# Editing a nanobody against a HutD-family protein

The target was a HutD-family protein from Alphaproteobacteria, or possibly one domain of it: MRLLRAEDHARMPWKNGGGETVEVAVHPAVPGLDGFDWRVSMATVAADGPFSCFPGIDRTLAVLDGAGLDLSVEGQGAHRLMPATAPLAFPGDVPAFARLVGGPVTDLNVMTRRRACRQRVARLRGAHPSTVLRGRWIVLVAAGPSLVAVDGREVPLRRGDALLGEGAAAIAGGDDPVDLFAVEIDPLSPS

The starting binder was a nanobody of 123 residues: DVQLVESGGGLVQPGGSLRLSCAASGFTGRIYFMGWFRQAPGKEREFIGAIFVKSGKPFYAVSEWGRFTISRDNSKNTLYLQMNSLRPEDTAVYYCAAIGGSNQHHEMDFDYWGQGTLVTVSS

Folding the sequences together gives this model.
């Protein structure tokens, strides 16, 4: 797996000054927000406001830290997302609006083009069983300090660091604390 | 072009009520949200609440807004903010805002804003 350091991620301050997006990984690596099949990003949200609509995109949202946010999704009502809440999948092309529970929130976004690929997102926290991740693309994102035992190597990660891999990754279980988002991405099968 | 025009602001006594209106015109595309914000002197702009235009379902900032109600009249293309039991700390410029289009890439940004209407709550 290839190590991606938090300080090396592309940073995209928002025009309104209300936050910033950090791009962790994207495929294919093309300019703009219309050409990718999948994208993993982190954002700091400092104000209530709408999420952008992305035609044909499925989106998963999780909170890394902060007091949380309430996400209102047209047709689904409201979902409270806090650091302890499981990642929420929703259509990225349906109107959605974020309301902060308290102060600023840092979130993880995983976007996949609905007709090109699909995603699975899980959070691994604390002591955990041995886990095998499988996918055409595998992305591990540290939500906090983690010593990750992956494929027979121990890799120290800081918040925002990521590991990018392909095919399979074996994460050894143990008592060393981790706080990770595990992202498995597969292209849709030809039929 | 889209225009949003607020009205109904003014001076009101504490405990009083006021209804703000936002007349919308010039829409040539779909609108997803219409909402209300306010900005008190020396403060940052604060979200009050919004409505999903398609369903007509309102939602409000996480703080309790039991005194404020948002509604919309589709026949007049007008958004309302009913404010009850007003307090001096509700003194602010109140703004109507809207989001349209399906290809917006600007997180936490509204496309259209009104000029604002002043509400003063004072004895």
């Amino acid at each position: 797996m290839r190590l991606l350091r938090a300080e090396d991620h592309a940073r995209m301050p928002w025009k309104n000054g209300g936050g910033e997006t950090v791009e962790v990984a994207v495929h294919p690596a093309v300019p703009g927000l219309d050409g990718f099949d999948w994208r993993v990003s982190m954002a700091t949200v400092a104000a209530d406001g709408p999420f952008s609509c992305f035609p044909g995109i499925d989106r998963t949202l999780a909170v890394l830290d902060g007091a949380g946010l309430d996400l209102s999704v047209e047709g689904q009502g409201a979902h409270r997302l806090m650091p302890a809440t499981a990642p929420l999948a929703f259509p990225g092309d349906v109107p959605a609006f974020a309301r902060l529970v308290g102060g600023p929130v840092t979130d993880l976004n995983v976007m996949t083009r609905r007709r090109a690929c699909r995603q699975r997102v899980a959070r691994l926290r604390g002591a955990h069983p041995s886990t095998v991740l499988r996918g055409r693309w595998i992305v591990l994102v540290a939500a906090g300090p983690s010593l990750v035992a992956v494929d027979g190597r121990e890799v120290p990660l800081r918040r925002g660091d990521a590991l990018l891999g392909e095919g399979a990754a074996a994460i050894a279980g143990g008592d060393d604390p981790v706080d990770l988002f595990a992202v498995e991405i597969d292209p849709l099968s030809p039929s | 072009d889209v225009q949003l025009v607020e009205s109904g602001g003014g001076l009101v006594q504490p405990g009083g009520s006021l209804r703000l209106s936002c007349a919308a015109s010039g829409f040539t595309g779909r609108i997803y949200f219409m909402g209300w914000f306010r900005q008190a002197p020396g403060k940052e702009r604060e979200f009050i609440g919004a409505i999903f235009v398609k369903s007509g379902k309102p939602f409000y900032a996480v703080s309790e807004w039991g005194r404020f109600t948002i509604s919309r009249d589709n026949s007049k293309n007008t958004l309302y903010l009913q404010m009850n039991s007003l307090r001096p700390e509700d003194t602010a410029v109140y703004y109507c805002a809207a989001i349209g289009g399906s290809n917006q890439h600007h997180e936490m940004d509204f496309d259209y804003w009104g000029q604002g209407t002043l509400v003063t709550v004072s004895s």

Residues are numbered sequentially along each chain, without an antibody numbering scheme. Every structure and outcome described here was computed, and none was measured.

The site combined strands and loops. On one side, the binder's Tyr32 and Phe33 in CDR1, Phe52 and Phe59 in CDR2, and framework Phe47 covered a patch around the target's Pro95, Phe97 and Arg99. Beside it, the target's acidic Glu74 formed a salt bridge with binder Arg30. On the other side, CDR3 lay along the target loop from Gly49 to Pro55 and reached its Trp14, Asn16, Leu33 and Asp34. Each candidate was made from, and compared with, the current lead, meaning the best design up to that point.

1. Per the model, binding after Ser102Phe moved downward relative to the starting design. Ser102, in CDR3, had made no lasting contact with the target, and with phenylalanine there the binder could no longer be placed reliably. No lost contact explained this, although a bulky ring may have disturbed a loop shape that a small polar residue allowed. Serine stayed.

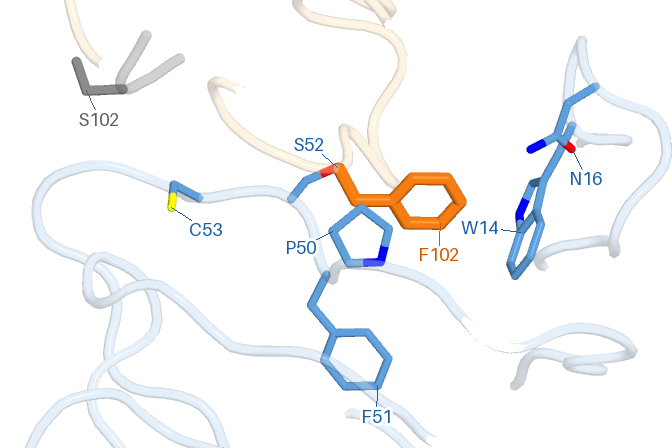
Ser102Phe laid onto the earlier pose, with the old side chain in gray, the new one in orange and target residues, including Trp14, Pro50 and Ser52, in blue. Only one of the repeated predictions is pictured each time, with dashes for its possible hydrogen bonds; the text follows the consensus of the predictions, so the two can differ.

2. My read on the prediction for His105Asn: probably no real difference in affinity. This CDR3 histidine had rested against the target's Leu33 and Phe54 and hydrogen-bonded to Asp34. The smaller asparagine only brushed that area, while binder Phe59 gained a contact with target Ser72. The histidine's interactions therefore seemed dispensable, but the edit offered no advantage and was not kept.

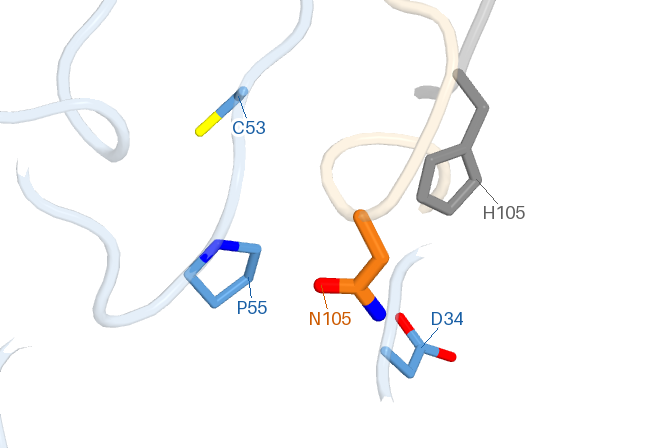
His105Asn near target Asp34, Cys53 and Pro55, with the old binder laid onto the new pose.

3. Should Phe52Arg be made, the model predicted, recognition of the target would deteriorate. In CDR2, Phe52 had lain across the target's Ser72, Val73, Glu74 and Pro95, whereas the arginine variant found no dependable binding position. A positive charge near Glu74 might look attractive, but this surface apparently suited a flat, nonpolar ring better. The current lead stood.

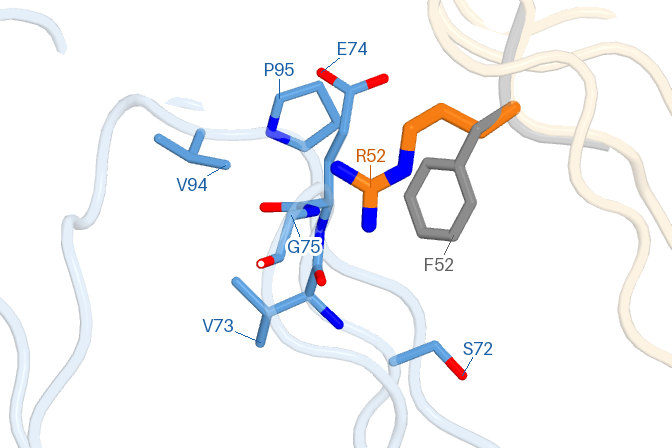
Phe52Arg laid onto the earlier pose, beside target Ser72, Val73, Glu74 and Pro95.

4. As a result of Phe110Ile, predicted affinity decreased. Phe110, late in CDR3, had touched both Pro50 and Phe97 of the target, linking the loop side of the site to the strand side. With isoleucine the modelled complex became uncertain. The shorter, branched side chain was still hydrophobic, but probably lacked the ring's reach and broad face. The edit was dropped.

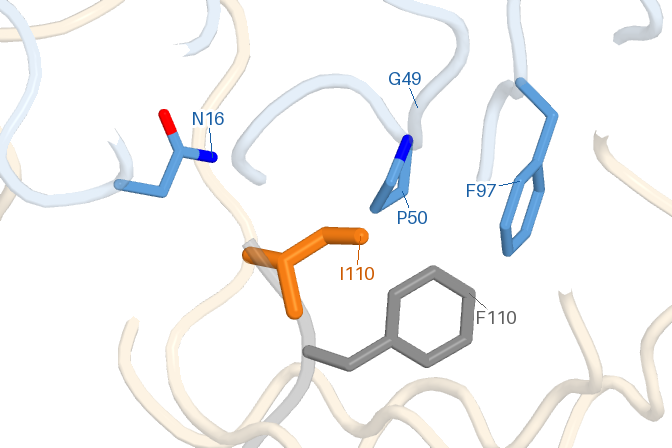
Phe110Ile with target Asn16, Gly49, Pro50 and Phe97.

5. Note that Glu107Val was expected to weaken the complex. This CDR3 glutamate had leaned on target Trp14 and made a hydrogen bond to Asn16 through the backbone. The valine variant gave no trustworthy structure from which to read new contacts. Loss of the charge, loss of length or branching close to the backbone could each have been responsible. Glutamate was retained.

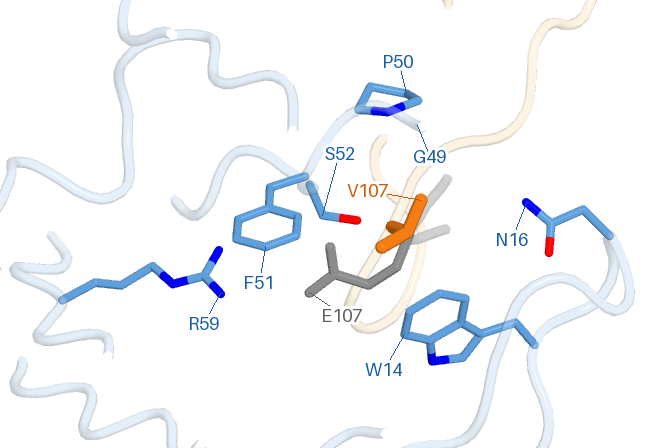
Glu107Val among target residues including Trp14, Asn16, Pro50 and Arg59.

6. The model's flag on Met108Trp was a possible affinity loss. Met108 in CDR3 had nestled among the target's Trp14, Gly49, Pro50 and Phe51, with backbone hydrogen bonds to Asn16 and Pro50. With tryptophan, the binder had no well-defined placement. A large, rigid ring plausibly could not fit where a flexible chain had, and may have displaced the backbone too. The candidate was set aside.

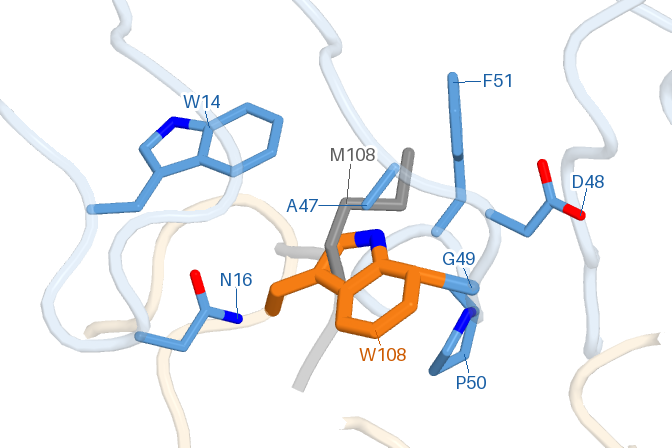
Met108Trp with target Trp14, Asn16 and the stretch from Ala47 to Phe51.

7. Binding after Glu107Asp, per the model, moved downward from the current lead. Aspartate kept the negative charge on a side chain one carbon shorter, yet the arrangement against target Trp14 and Asn16 gave way to an unreliable one. Charge alone was evidently not enough. Together with the valine result, this suggested that glutamate's length mattered at this CDR3 position, and it stayed.

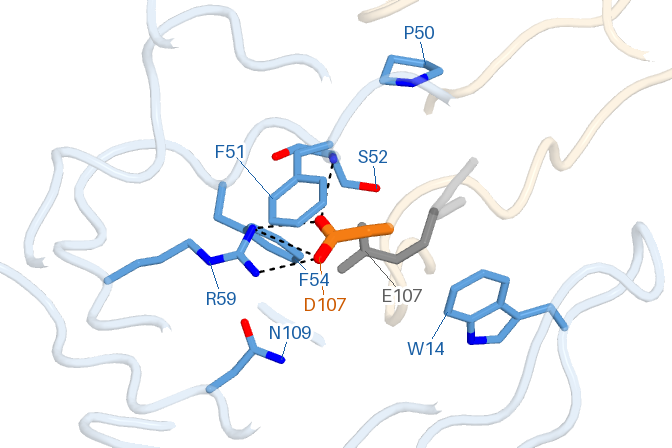
Glu107Asp among target residues including Trp14, Phe51, Ser52 and Arg59.

8. I read the prediction for Asn103Glu as probably no real change in affinity. Both side chains lay against target Pro55 from their place in CDR3. Elsewhere, binder His106 picked up a contact with target Lys15, and His105 lost its hydrogen bond to target Asp34. The position appeared to accept either polar residue, and the current lead was unchanged.

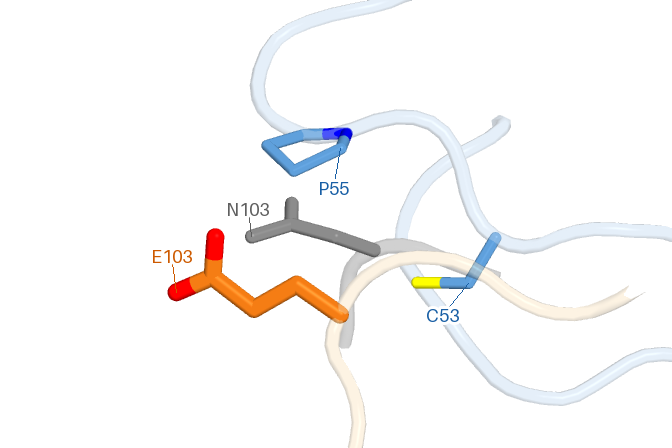
Asn103Glu beside target Cys53 and Pro55.

9. Were Phe110Met made, recognition of the target was predicted to deteriorate. Methionine is longer and more adaptable than isoleucine, but it too left the binder without a convincing fit in place of the ring's contacts with target Pro50 and Phe97. Both results pointed to a need for aromatic shape here, since flat rings sit well against proline and against other rings. Phe110 remained.

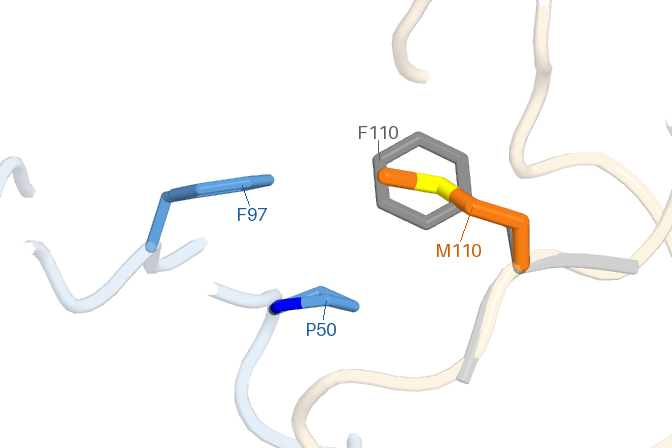
Phe110Met laid onto the earlier pose, with target Pro50 and Phe97.

10. With Ser55His, computed affinity held. Ser55 in CDR2 had no consistent partner, whereas histidine reached target Glu74. Meanwhile the hydrogen bond between binder His105 and target Asp34 disappeared. Touching more of the target at one position thus brought no net benefit, and the edit was not carried forward.

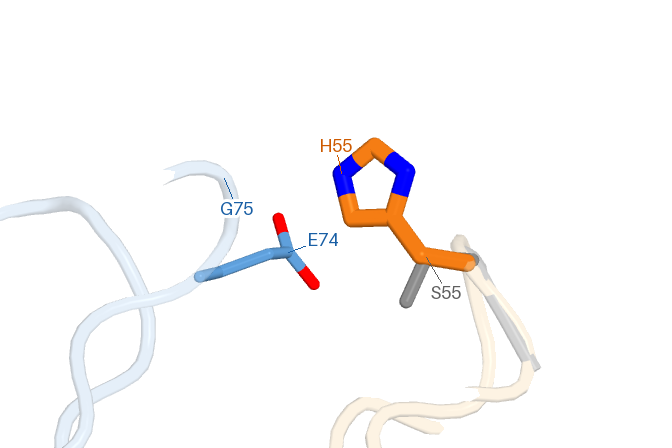
Ser55His beside target Glu74 and Gly75.

11. Note that Gln104Leu was expected to make the complex weaker. Gln104 in CDR3 had only grazed the target's Ser52 and Cys53, yet the leucine variant could not be positioned with confidence. Such faint contacts did not explain the loss. As at position 102, a hydrophobic replacement for a polar residue may have changed the loop's preferred shape. Glutamine stayed.

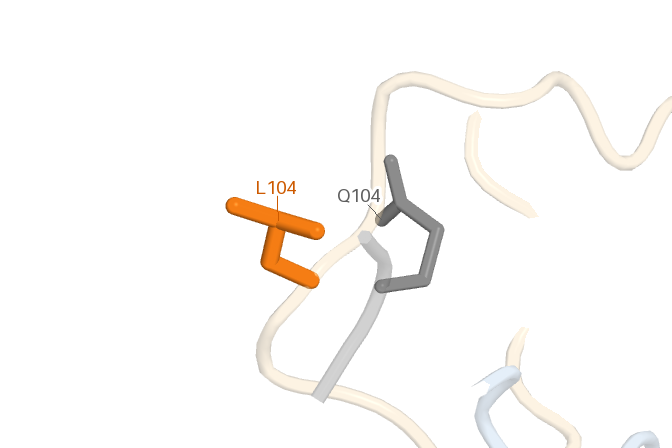
Gln104Leu laid onto the earlier pose, with no target residue close enough to be drawn.

12. The model's flag on Lys57Glu was a possible affinity gain, and a large one. Lys57 in CDR2 had just skimmed target Gly77, and glutamate made similarly light contact with Val73, Gly75 and Gly77. More changed around it: binder Ser55 now met target Glu74 and formed a backbone hydrogen bond with it, and Phe59 settled onto target Ser72. The binder's Tyr32, Lys54 and Met108 lost their packing against the target's Pro95, Glu74 and Trp14, respectively. The charge reversal may have helped CDR2 seat differently, since the residue's own contacts hardly accounted for so large an effect. This candidate became the current lead.

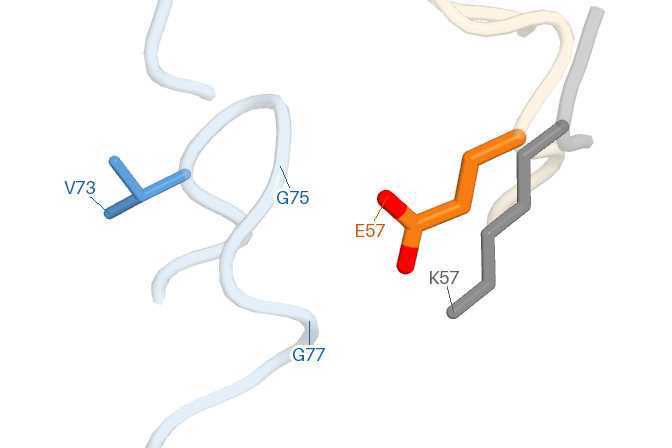
Lys57Glu near target Val73, Gly75 and Gly77.

13. Per the model, binding after Arg30Ser moved sharply downward from the current lead, which now carried Lys57Glu. Arg30 in CDR1 had formed the salt bridge with target Glu74, and the short, neutral serine found no regular partner. New contacts from binder Met108 to the target's Trp14, Asn16 and Val45 did not compensate. Removing a positive charge near an acidic residue was a plausible cause, and arginine was kept.

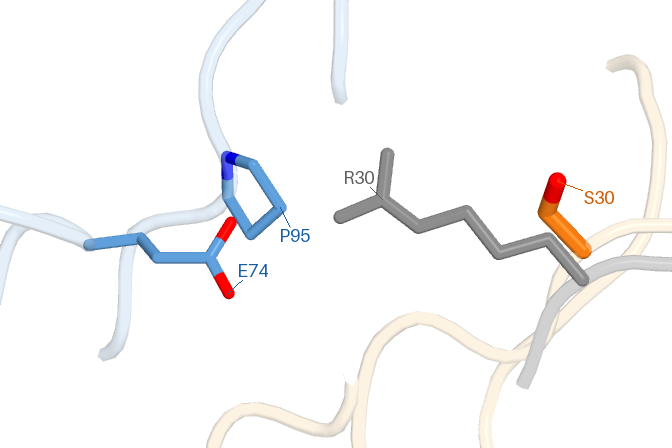
Arg30Ser with target Glu74 and Pro95.

14. My read on the prediction for Tyr32Trp: probably a large loss in affinity. In the current lead, this CDR1 tyrosine scarcely reached target Pro95, while tryptophan pressed against Cys53, Val94 and Pro95. Binder Phe33 and Met108 also gained contacts, but Glu107 lost the packing and salt bridge that it by then made with target Lys15. The larger ring may have won local contact at the cost of shifting CDR3. The edit was rejected.

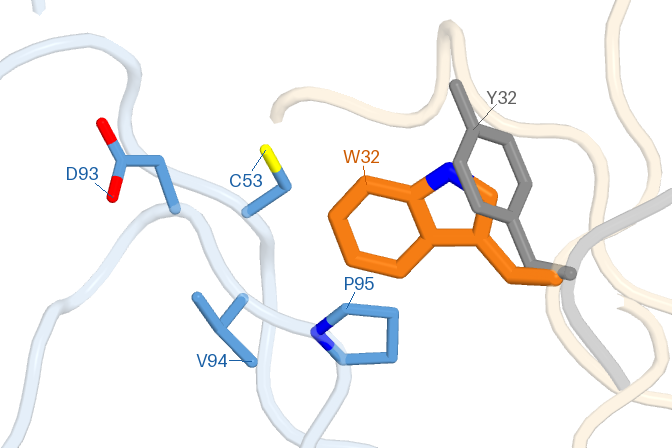
Tyr32Trp with target Cys53, Asp93, Val94 and Pro95.

15. Should Phe33Ile be made, the model predicted, recognition of the target would improve. Phe33 in CDR1 had rested on the target's Pro95 and Phe97, whereas isoleucine only brushed Phe97. Binder Lys54 gained a backbone hydrogen bond to target Glu74, and Met108 gained packing against target Phe51 and Ser52, so the smaller residue may have let the neighboring loops settle. The salt bridge from binder Arg30 to Glu74 was lost, which suggested that this bridge alone might not explain the cost of Arg30Ser. The edit was kept.

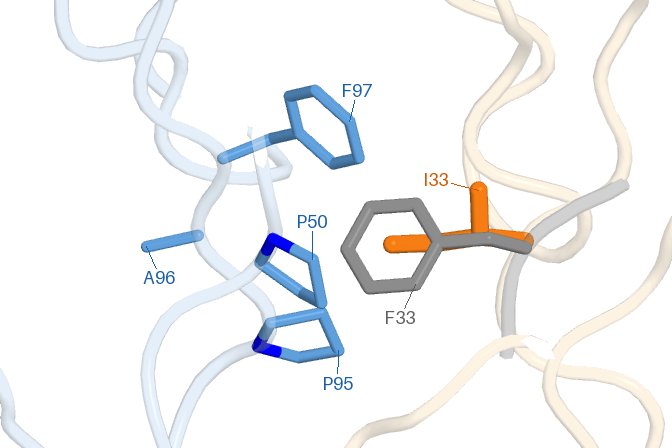
Phe33Ile with target Pro50, Pro95, Ala96 and Phe97.

The best design overall was Lys57Glu + Phe33Ile, with a confidently modelled interface and far better predicted binding than the start: DVQLVESGGGLVQPGGSLRLSCAASGFTGRIYIMGWFRQAPGKEREFIGAIFVKSGEPFYAVSEWGRFTISRDNSKNTLYLQMNSLRPEDTAVYYCAAIGGSNQHHEMDFDYWGQGTLVTVSS

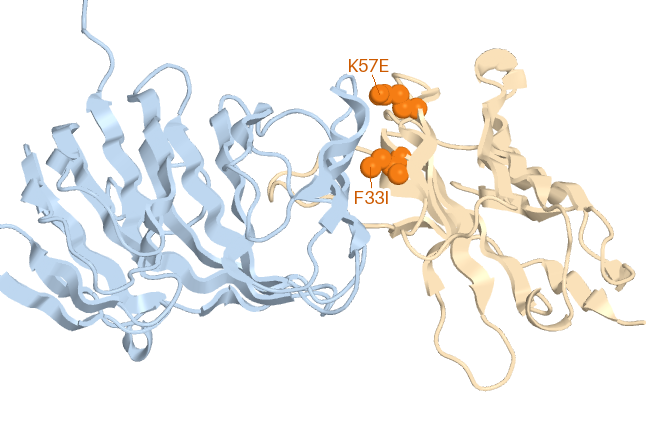
The whole final complex, with the target in pale blue, the binder in pale orange and the side chains of Ile33 and Glu57 as orange spheres.

On the strand side of this target, the predictions favored a broad nonpolar cover. The binder's Phe47, Phe52, Phe59 and Val62 spread over the target's Ser72 to Glu74 and the region from Pro95 to Val101, and Phe110 joined them at target Phe97. Of these, only positions 52 and 110 were edited, and both did best as phenylalanine. At the polar edge, binder Lys54 and Ser55 made backbone hydrogen bonds with target Glu74, and the favored glutamate at 57 ended up bonded to the backbone of target Gly75. In CDR1, the preferred combination was arginine at 30, tyrosine at 32 and the smaller isoleucine at 33.

On the loop side, the predictions favored a long acidic side chain at binder position 107, finally paired with target Lys15, and a flexible methionine at 108 along target Pro50 to Cys53. Binder His106, never edited, hydrogen-bonded to the target's Asp34, Ser52 and Cys53, while positions 55, 103 and 105 tolerated the polar replacements tried. The predictions argued against hydrophobic residues at 102 and 104, tryptophan at 32 or 108, shorter side chains at 30 or 107, and removal of the rings at 52 and 110.